# Shaping a minibinder against a Desulfovibrio pyrophosphokinase

Our target is 2-amino-4-hydroxy-6-hydroxymethyldihydropteridine pyrophosphokinase from Desulfovibrio: MPNATLIRAYVGLGSNAGNADEMLARARHHMERLQHVRIGAVSKIYVTQPQDYAEQPWFSNQALELLPRGSWRPLQLLETLLEIETSLGRKRSADLAKRFGPRVIDADLLLYGTECSNDIRCVLPHPRITKRAFVLLPLIDIAPDISIHGIPATHWLSQLDYRTDGNKIFQ

We start from this 72-residue minibinder: NEADEISEEEVAALQRLMRLAEKVDDDGDEEARAEMKEILRPYIGNPGKNRRYLYYIARQFDSFEAVLEEVQ

A model of the two together, with the target as the first chain:
Amino acid sequence: MPNATLIRAYVGLGSNAGNADEMLARARHHMERLQHVRIGAVSKIYVTQPQDYAEQPWFSNQALELLPRGSWRPLQLLETLLEIETSLGRKRSADLAKRFGPRVIDADLLLYGTECSNDIRCVLPHPRITKRAFVLLPLIDIAPDISIHGIPATHWLSQLDYRTDGNKIFQ
Amino acid sequence: NEADEISEEEVAALQRLMRLAEKVDDDGDEEARAEMKEILRPYIGNPGKNRRYLYYIARQFDSFEAVLEEVQ
């Protein structure tokens, strides 16, 4: 008998590139090709006001459910997401004195089943998940009953100072 | 392999950075921000084995890249 455990992992996708929706689709395509990983639910796309007052384009944000099987582990999945970011053009500086590179695409590991981790390489749940409407709104779309730190995601969302206008998020 | 491992002291410093970054992100804590700068200063231009771990931290917290830029 196989001894596989079904795991639901959640990924937050984000891009403020001029072709942001296409970048999100490309990221999903890379994830579809992973061995022993299926894509489950996919949220609608939200458009989020930039946090900085810099003249940046708005972000397209989406939540994605992944269903890893077999020997997948959280750190392995996180590092795979970083490789996908790189393949889509997110550059990394070799020198820490320089910026870590432009944010053409973000693919953040939010949750990996019920795993809790303080490992600095892979903190789970994501350390900022409860503070970000642009994460919680799409996550709730695809997992309305999900809990984070034992508290419903809808409760975390109710604590935030944000508003929406259609698919636009202002926080 | 084991040659890529950082010391227990380095791990503790990186964990301290994460706690400080959380305070800055949550509260705009200026004392936490100043302490982050002091911890980061020796790494500028010379991060060694810590570069990978600093990247992991930076991607998780909103304030980290801005703080790093201020130290440079």

The site on the target combines hydrophobic residues, including L78, L82, I120 and P127, with acidic E79, E85 and D108 and basic R128, K131 and R132. The binder meets it mainly through helices 1 and 3 and the loop after helix 3.

Every structure and binding effect you will see is computed, so however believable, none is a measurement. Each trial alters the best design so far, which we call the template.

## Trial 1: A3→D

We begin in the binder's opening loop with A3→D, where the alanine makes no lasting contact with the target. Predicted binding is essentially unchanged, and the template stays. The aspartate finds no partner either, so its charge probably has little to act on.

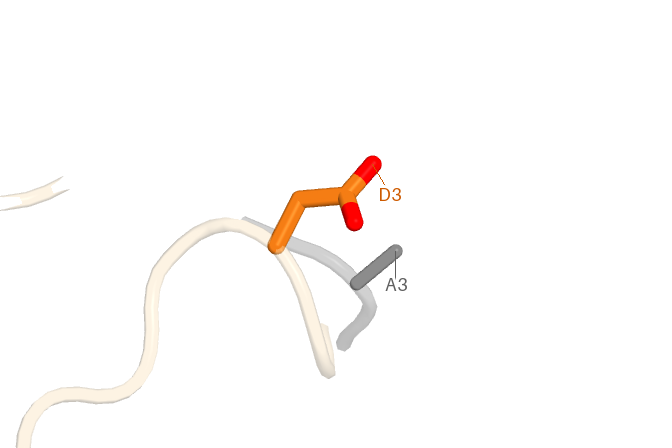
A3→D, with no target residue near enough to draw; close-ups show the old side chain in gray, the new in orange and target residues in blue. Each close-up shows one of several predicted models, with close polar atoms joined by dashes; the text goes by what most predictions agree on, which may be fewer bonds.

## Trial 2: D25→S and E38→R

Now we pair D25→S in helix 1 with E38→R in helix 2. D25 lies against the target's R128 and forms a salt bridge with it, while E38 has no regular partner there.

This design is a poorer predicted binder, so we keep neither change. Serine only grazes R128, R38 stays out of contact, and binder Y56 loses its hydrogen bond to target E79. The missing salt bridge is the natural suspect, but we cannot separate the two changes.

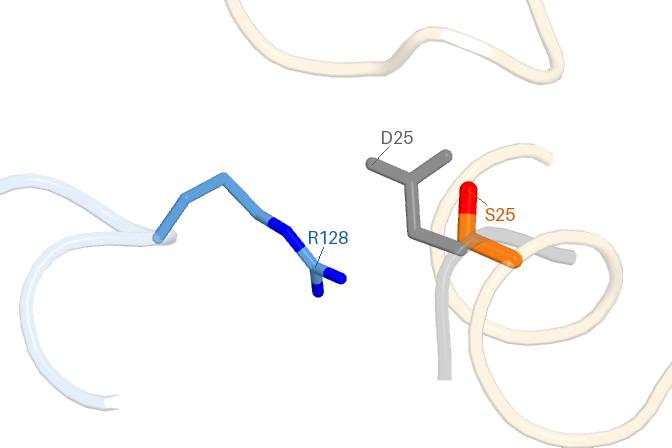
D25→S beside the target's R128.

## Trial 3: M18→R and R59→N

Next come M18→R in helix 1 and R59→N in helix 3. M18 rests on the target's I120 and V123. R59 lies along target L82, forms salt bridges with E85 and D108, and hydrogen-bonds to the backbone of A107.

We get a far poorer predicted binder and discard it. Its placement is too uncertain for us to read contacts. Putting charge on a hydrophobic patch and withdrawing it from an acidic one could each do harm.

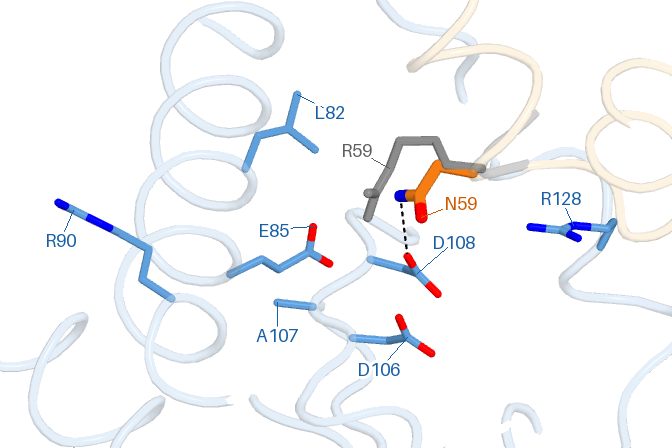
R59→N with target residues including L82, E85, A107 and D108.

## Trial 4: F61→Y

In the loop after helix 3, F61 leans against the target's P127 and R128, and F61→Y adds a hydroxyl to its ring.

The tyrosine version is a better predicted binder and becomes the template. The ring keeps both partners, and next door the backbone of binder Q60 gains a hydrogen bond to target R132. Perhaps the loop sits more favorably, although that bond also appears in trial 2 and cannot guarantee a gain.

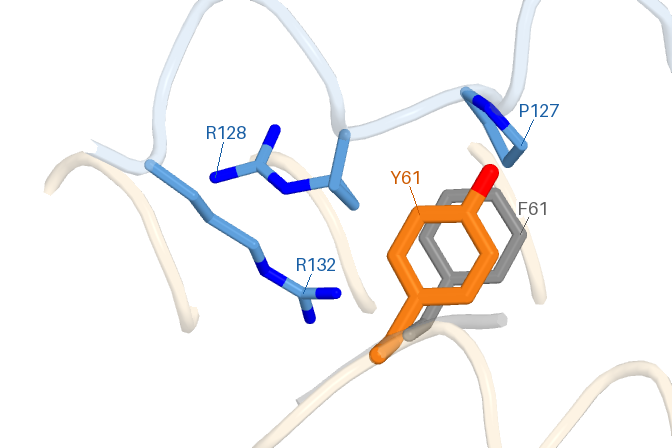
F61→Y near the target's P127, R128 and R132.

## Trial 5: Q60→D

Step back one residue for Q60→D, at the end of helix 3. Besides its backbone bond to R132, the glutamine now touches the target's H126 and P127.

The result is a poorer predicted binder, and Q60 stays. Aspartate keeps those contacts and even adds a hydrogen bond to H126, though binder R52 loses a salt bridge to target E79. The cost of shielding a charge from water may outweigh the new bond.

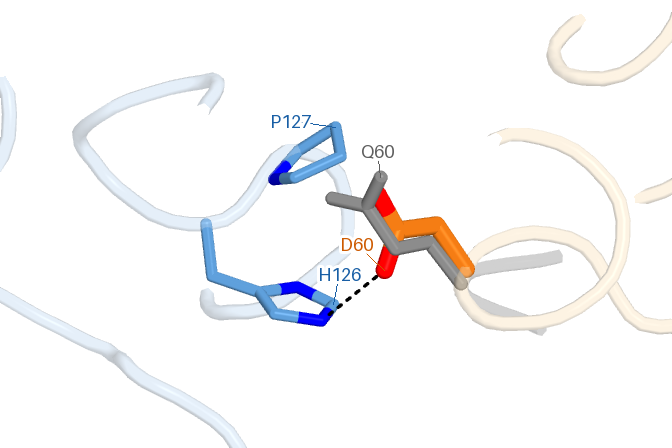
Q60→D beside the target's H126 and P127.

## Trial 6: D62→P

On the other side of Y61, loop residue D62 forms a salt bridge with the target's R132. We try D62→P.

That gives a much poorer predicted binder, which we set aside. Proline scarcely reaches R132. It has no charge to offer and also restricts the backbone, and either could account for the loss.

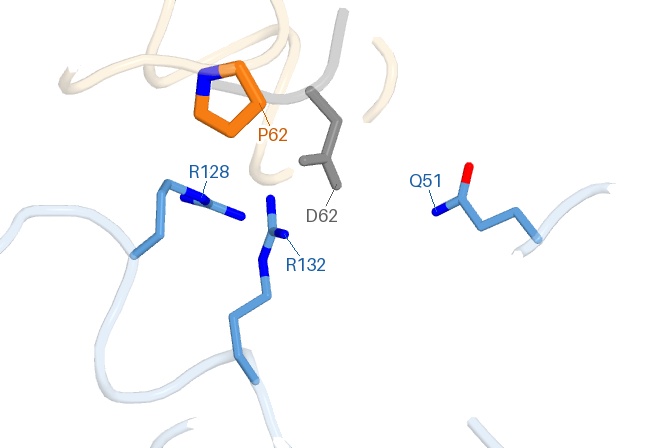
D62→P with the target's Q51, R128 and R132.

## Trial 7: M18→Y

Back in helix 1, we make M18→Y, where the template's methionine rests against target I120.

With tyrosine, the design is a poorer predicted binder, so methionine remains. Yet the ring touches both I120 and V123 and hydrogen-bonds to the I120 backbone. These contacts do not explain the decline; possibly a flexible side chain fits here with less strain.

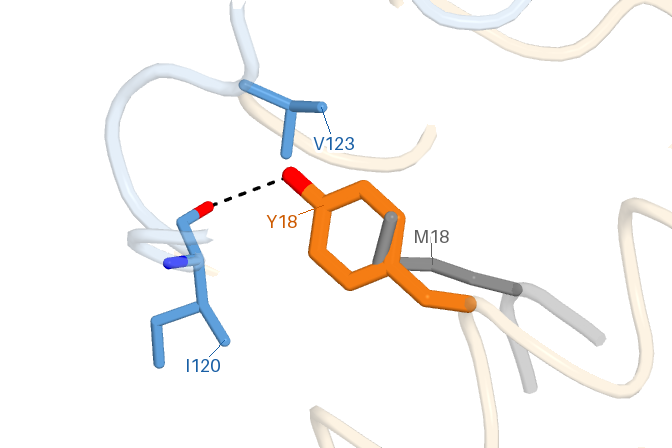
M18→Y against the target's I120 and V123.

## Trial 8: R59→Q

R59→Q puts a neutral, polar side chain in helix 3, where arginine runs past the target's L82 to pair with E85 and D108.

This is a far poorer predicted binder, and the template stands. Glutamine still touches L82, but the salt bridges vanish, the binder shifts on the target, and Q60 loses its backbone bond to R132. The positive charge seems to help hold the helix in place.

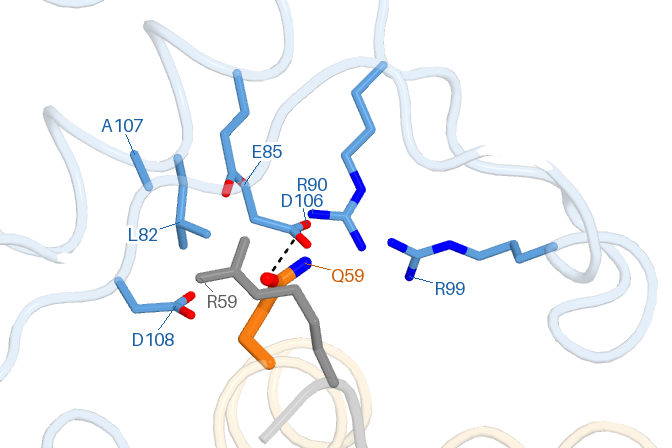
R59→Q among target residues including L82, E85 and D108.

## Trial 9: R59→F

At the same position, R59→F offers an aromatic ring in place of the arginine that contacts target L82, E85 and D108.

A far poorer predicted binder results, so arginine stays. The ring nestles against L78, L82, E85 and A107 but makes no salt bridge, and binder Y61 loses touch with target R128. Extra packing apparently cannot make up for leaving the acids without their partner.

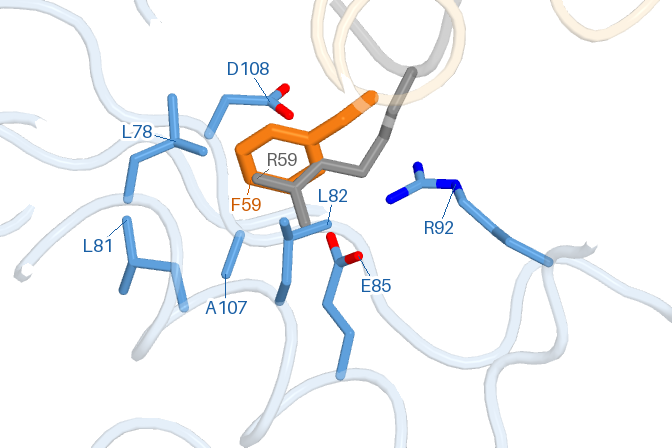
R59→F, with the old binder laid onto the new pose, near the target's L78, L82, E85 and A107.

## Trial 10: P42→K and S63→Q

Here we combine P42→K in helix 2 with S63→Q in helix 4. Neither original residue is in regular contact with the target.

Together they make a better predicted binder, and both enter the template. The new side chains do not engage the target either, and the binder even gives up its R52 salt bridge to E79 and its Y55 contact with F100. So the contacts leave the gain unexplained. Lysine and glutamine generally suit helices better than proline and serine, which might steady the fold, but we cannot credit either alone.

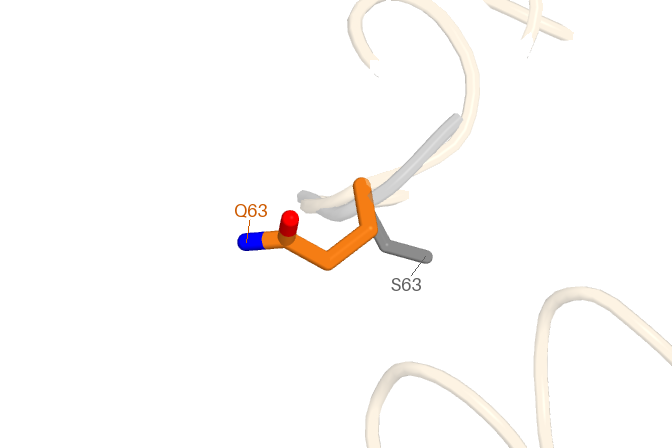
S63→Q, with no target residue close enough to draw.

## Trial 11: Y53→F and Q60→D

Both Y53→F and Q60→D fall in helix 3. Y53 sits against the target's I120 and R121, while Q60 meets H126, P127 and, through its backbone, R132.

The pair yields a much poorer predicted binder and is dropped. No reliable binding arrangement emerges. The decline exceeds that with Q60→D alone, hinting that the Y53 hydroxyl matters, but the template has also changed since then.

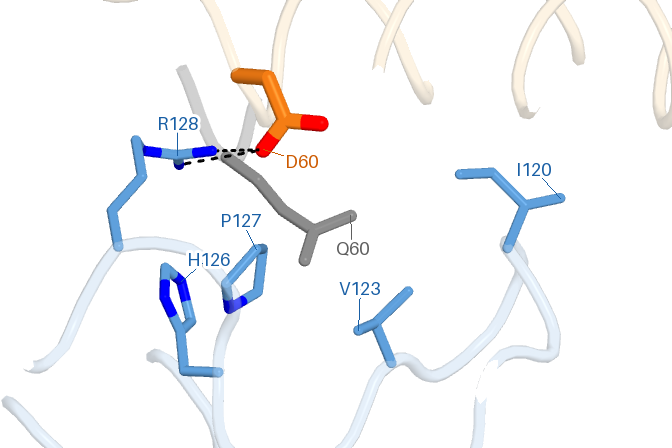
Q60→D with the target's I120, V123, H126, P127 and R128.

## Trial 12: Q60→H

With Q60→H we bring a ring to the spot where glutamine touches target H126 and P127 and its backbone bonds to R132.

Histidine makes for a poorer predicted binder, so we retain glutamine. H126 and P127 remain in contact, but the bond to R132 goes, while binder Q63 gains one to target D52. The stiffer side chain may nudge the backbone out of position.

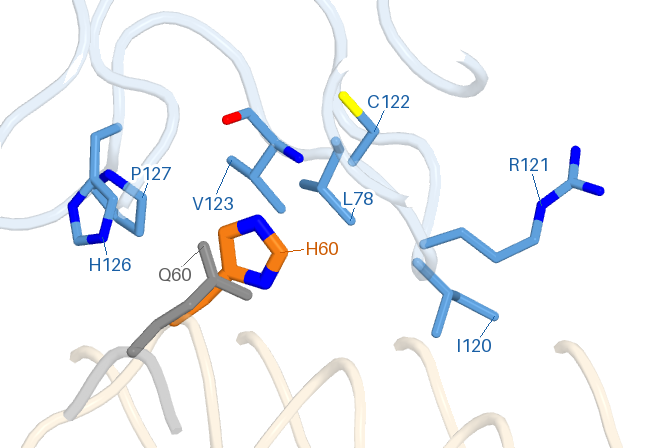
Q60→H with target residues including V123, H126 and P127.

## Trial 13: V11→L and Q60→D

Now Q60→D comes with V11→L in helix 1. V11 has no persistent target contact, and Q60 has its usual partners, H126, P127 and R132.

Again we have a poorer predicted binder, and the template holds. L11 stays clear of the target. D60 keeps glutamine's partners and adds its hydrogen bond to H126, while binder Y56 loses contact with target L82. The resemblance to trial 5 points toward the aspartate, though leucine's effect is not isolated.

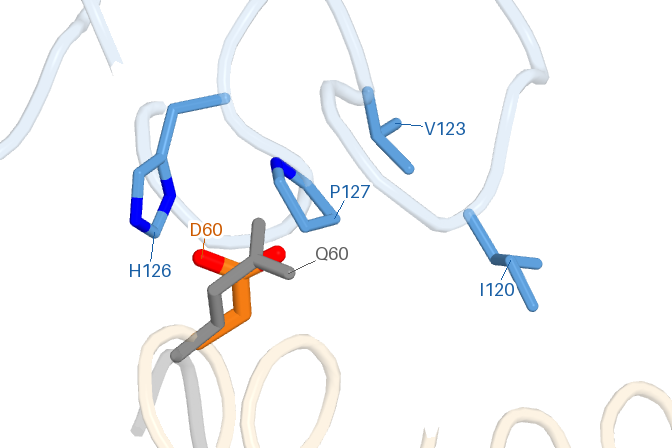
Q60→D near the target's I120, V123, H126 and P127.

## Trial 14: Y53→F and Y56→K

Consider two tyrosines of helix 3, with Y53→F and Y56→K. Y53 contacts the target's I120 and R121. Y56 lies against L78, L82 and R121 and hydrogen-bonds to E79.

What comes out is a poorer predicted binder, and both tyrosines stay. F53 holds R121 but loses I120. K56 makes a salt bridge with E79 and still touches L82, but leaves L78 and R121. Thinner packing at either position could be responsible.

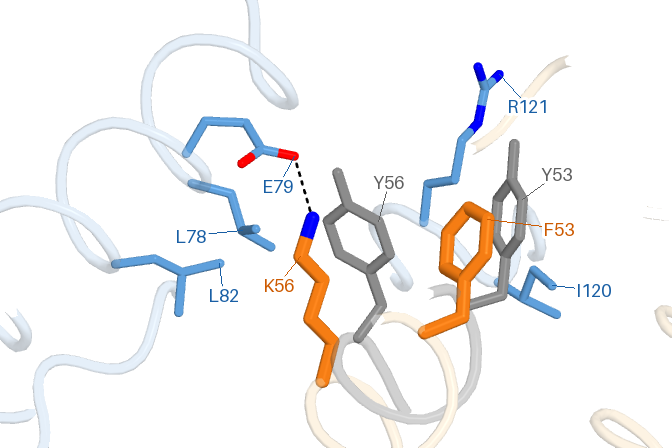
Y56→K and Y53→F with the target's L78, E79, L82, I120 and R121.

## Trial 15: Y56→K

Now take Y56→K alone, replacing the ring that contacts target L78, L82 and R121 and bonds to E79.

By itself it also gives a poorer predicted binder and is not kept. Lysine reaches both leucines and pairs with E79, but loses R121. A slender, charged chain probably covers this surface less well than tyrosine, even with a salt bridge.

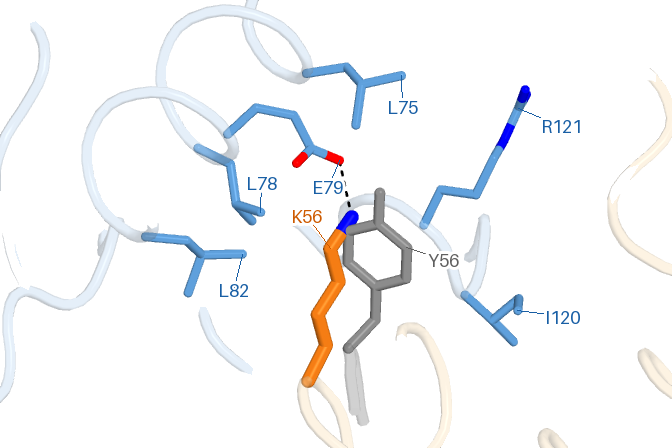
Y56→K among target residues including L78, E79, L82 and R121.

## Trial 16: D62→P

We revisit D62→P on the current template, where the loop aspartate still pairs with the target's R132.

Once more the design is a far poorer predicted binder, so D62 remains. Proline now touches target D52, and the salt bridge is gone. Binder Y56 also loses E79 and R121, and R59 loses L82, suggesting that the disturbance spreads into helix 3.

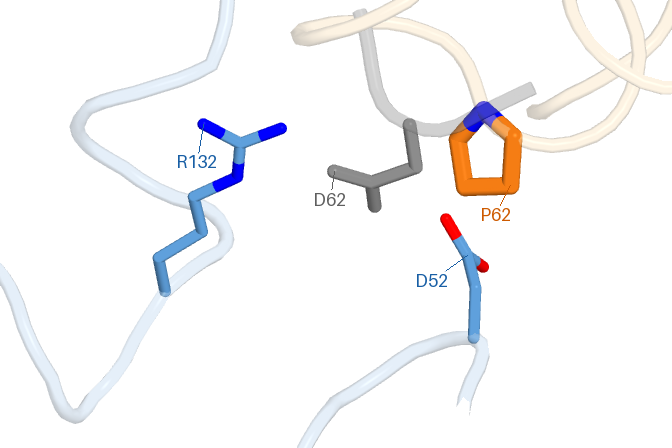
D62→P with the target's D52 and R132.

## Trial 17: Y55→D and D62→P

This time D62→P is joined by Y55→D in helix 3. Y55 rests against the target's L82 and R92, and D62 pairs with R132.

We reject the combination, a much poorer predicted binder. D55 only brushes target R99, and P62 hardly meets D52 or R132. Losing the ring could hurt, but proline alone already causes a large decline, so we learn little about position 55.

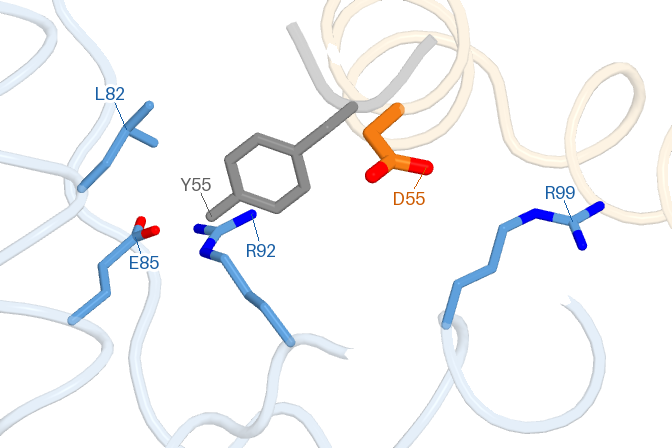
Y55→D with the target's L82, E85, R92 and R99.

## Trial 18: R59→K

R59→K swaps one positive side chain for another. The arginine touches target L82 and bridges to E85 and D108, with the like-charged R90 close by.

Lysine gives a poorer predicted binder, and we keep arginine. K59 preserves the salt bridges, touches L78 and L82, and hydrogen-bonds to the A107 backbone, but Q60 loses its bond to R132. The decline is smaller than with glutamine or phenylalanine on the earlier template. Charge thus seems to do much of the work, with arginine's reach and broad tip perhaps supplying the rest.

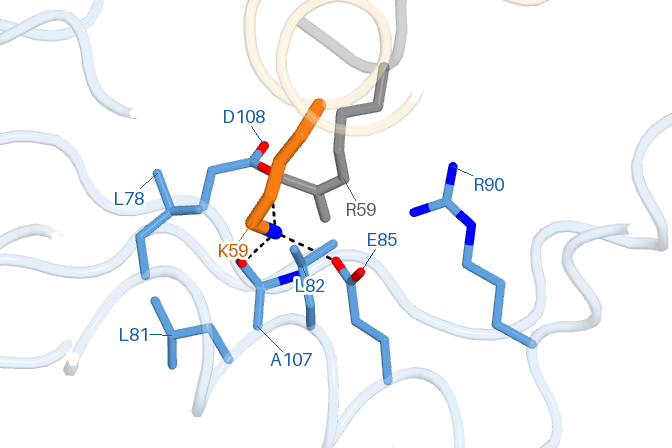
R59→K among target residues including L78, L82, E85, A107 and D108.

## What this target wants

The best design overall comes from trial 10 and carries F61→Y, P42→K and S63→Q. It is a far better predicted binder than the starting design, with a confidently modelled interface.

Here is its sequence: NEADEISEEEVAALQRLMRLAEKVDDDGDEEARAEMKEILRKYIGNPGKNRRYLYYIARQYDQFEAVLEEVQ

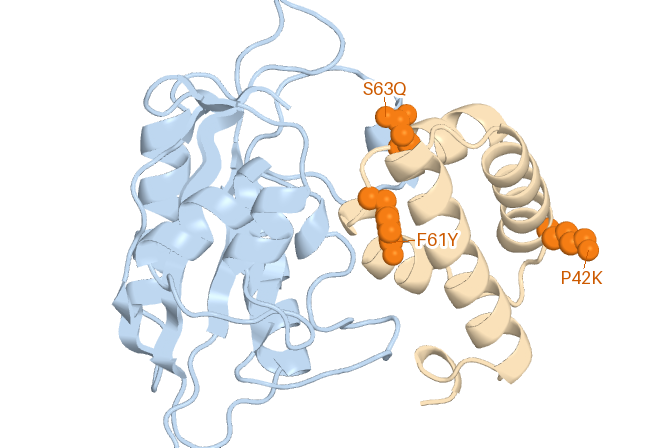
The final complex, with the target in pale blue, the binder in pale orange and side chains that differ from the start as orange spheres.

The predictions favor an interface carried by helix 3 and the loop after it. They want arginine at binder position 59, facing the target's E85 and D108, and aspartate at 62, facing R132. They prefer tyrosine at 56 over L78, E79 and L82, neutral glutamine at 60 beside H126, and tyrosine at 61 against P127 and R128. Y53 and Y55 add aromatic packing, though neither is tested alone.

Around target I120, the modelled binder places hydrophobic L14, M18 and I57, with methionine preferred to tyrosine at 18. Its acidic E22, D25 and D26 meet target R128, and D26 also reaches K131. Away from the interface, helix-friendly K42 and Q63 are favored as a pair.

Above all, the predictions argue against a neutral residue at 59 or proline at 62, and less strongly against lysine at 56 or 59 and aspartate or histidine at 60. They also caution us against trusting a new hydrogen bond or salt bridge on sight, since several designs gain one and still come out as poorer predicted binders.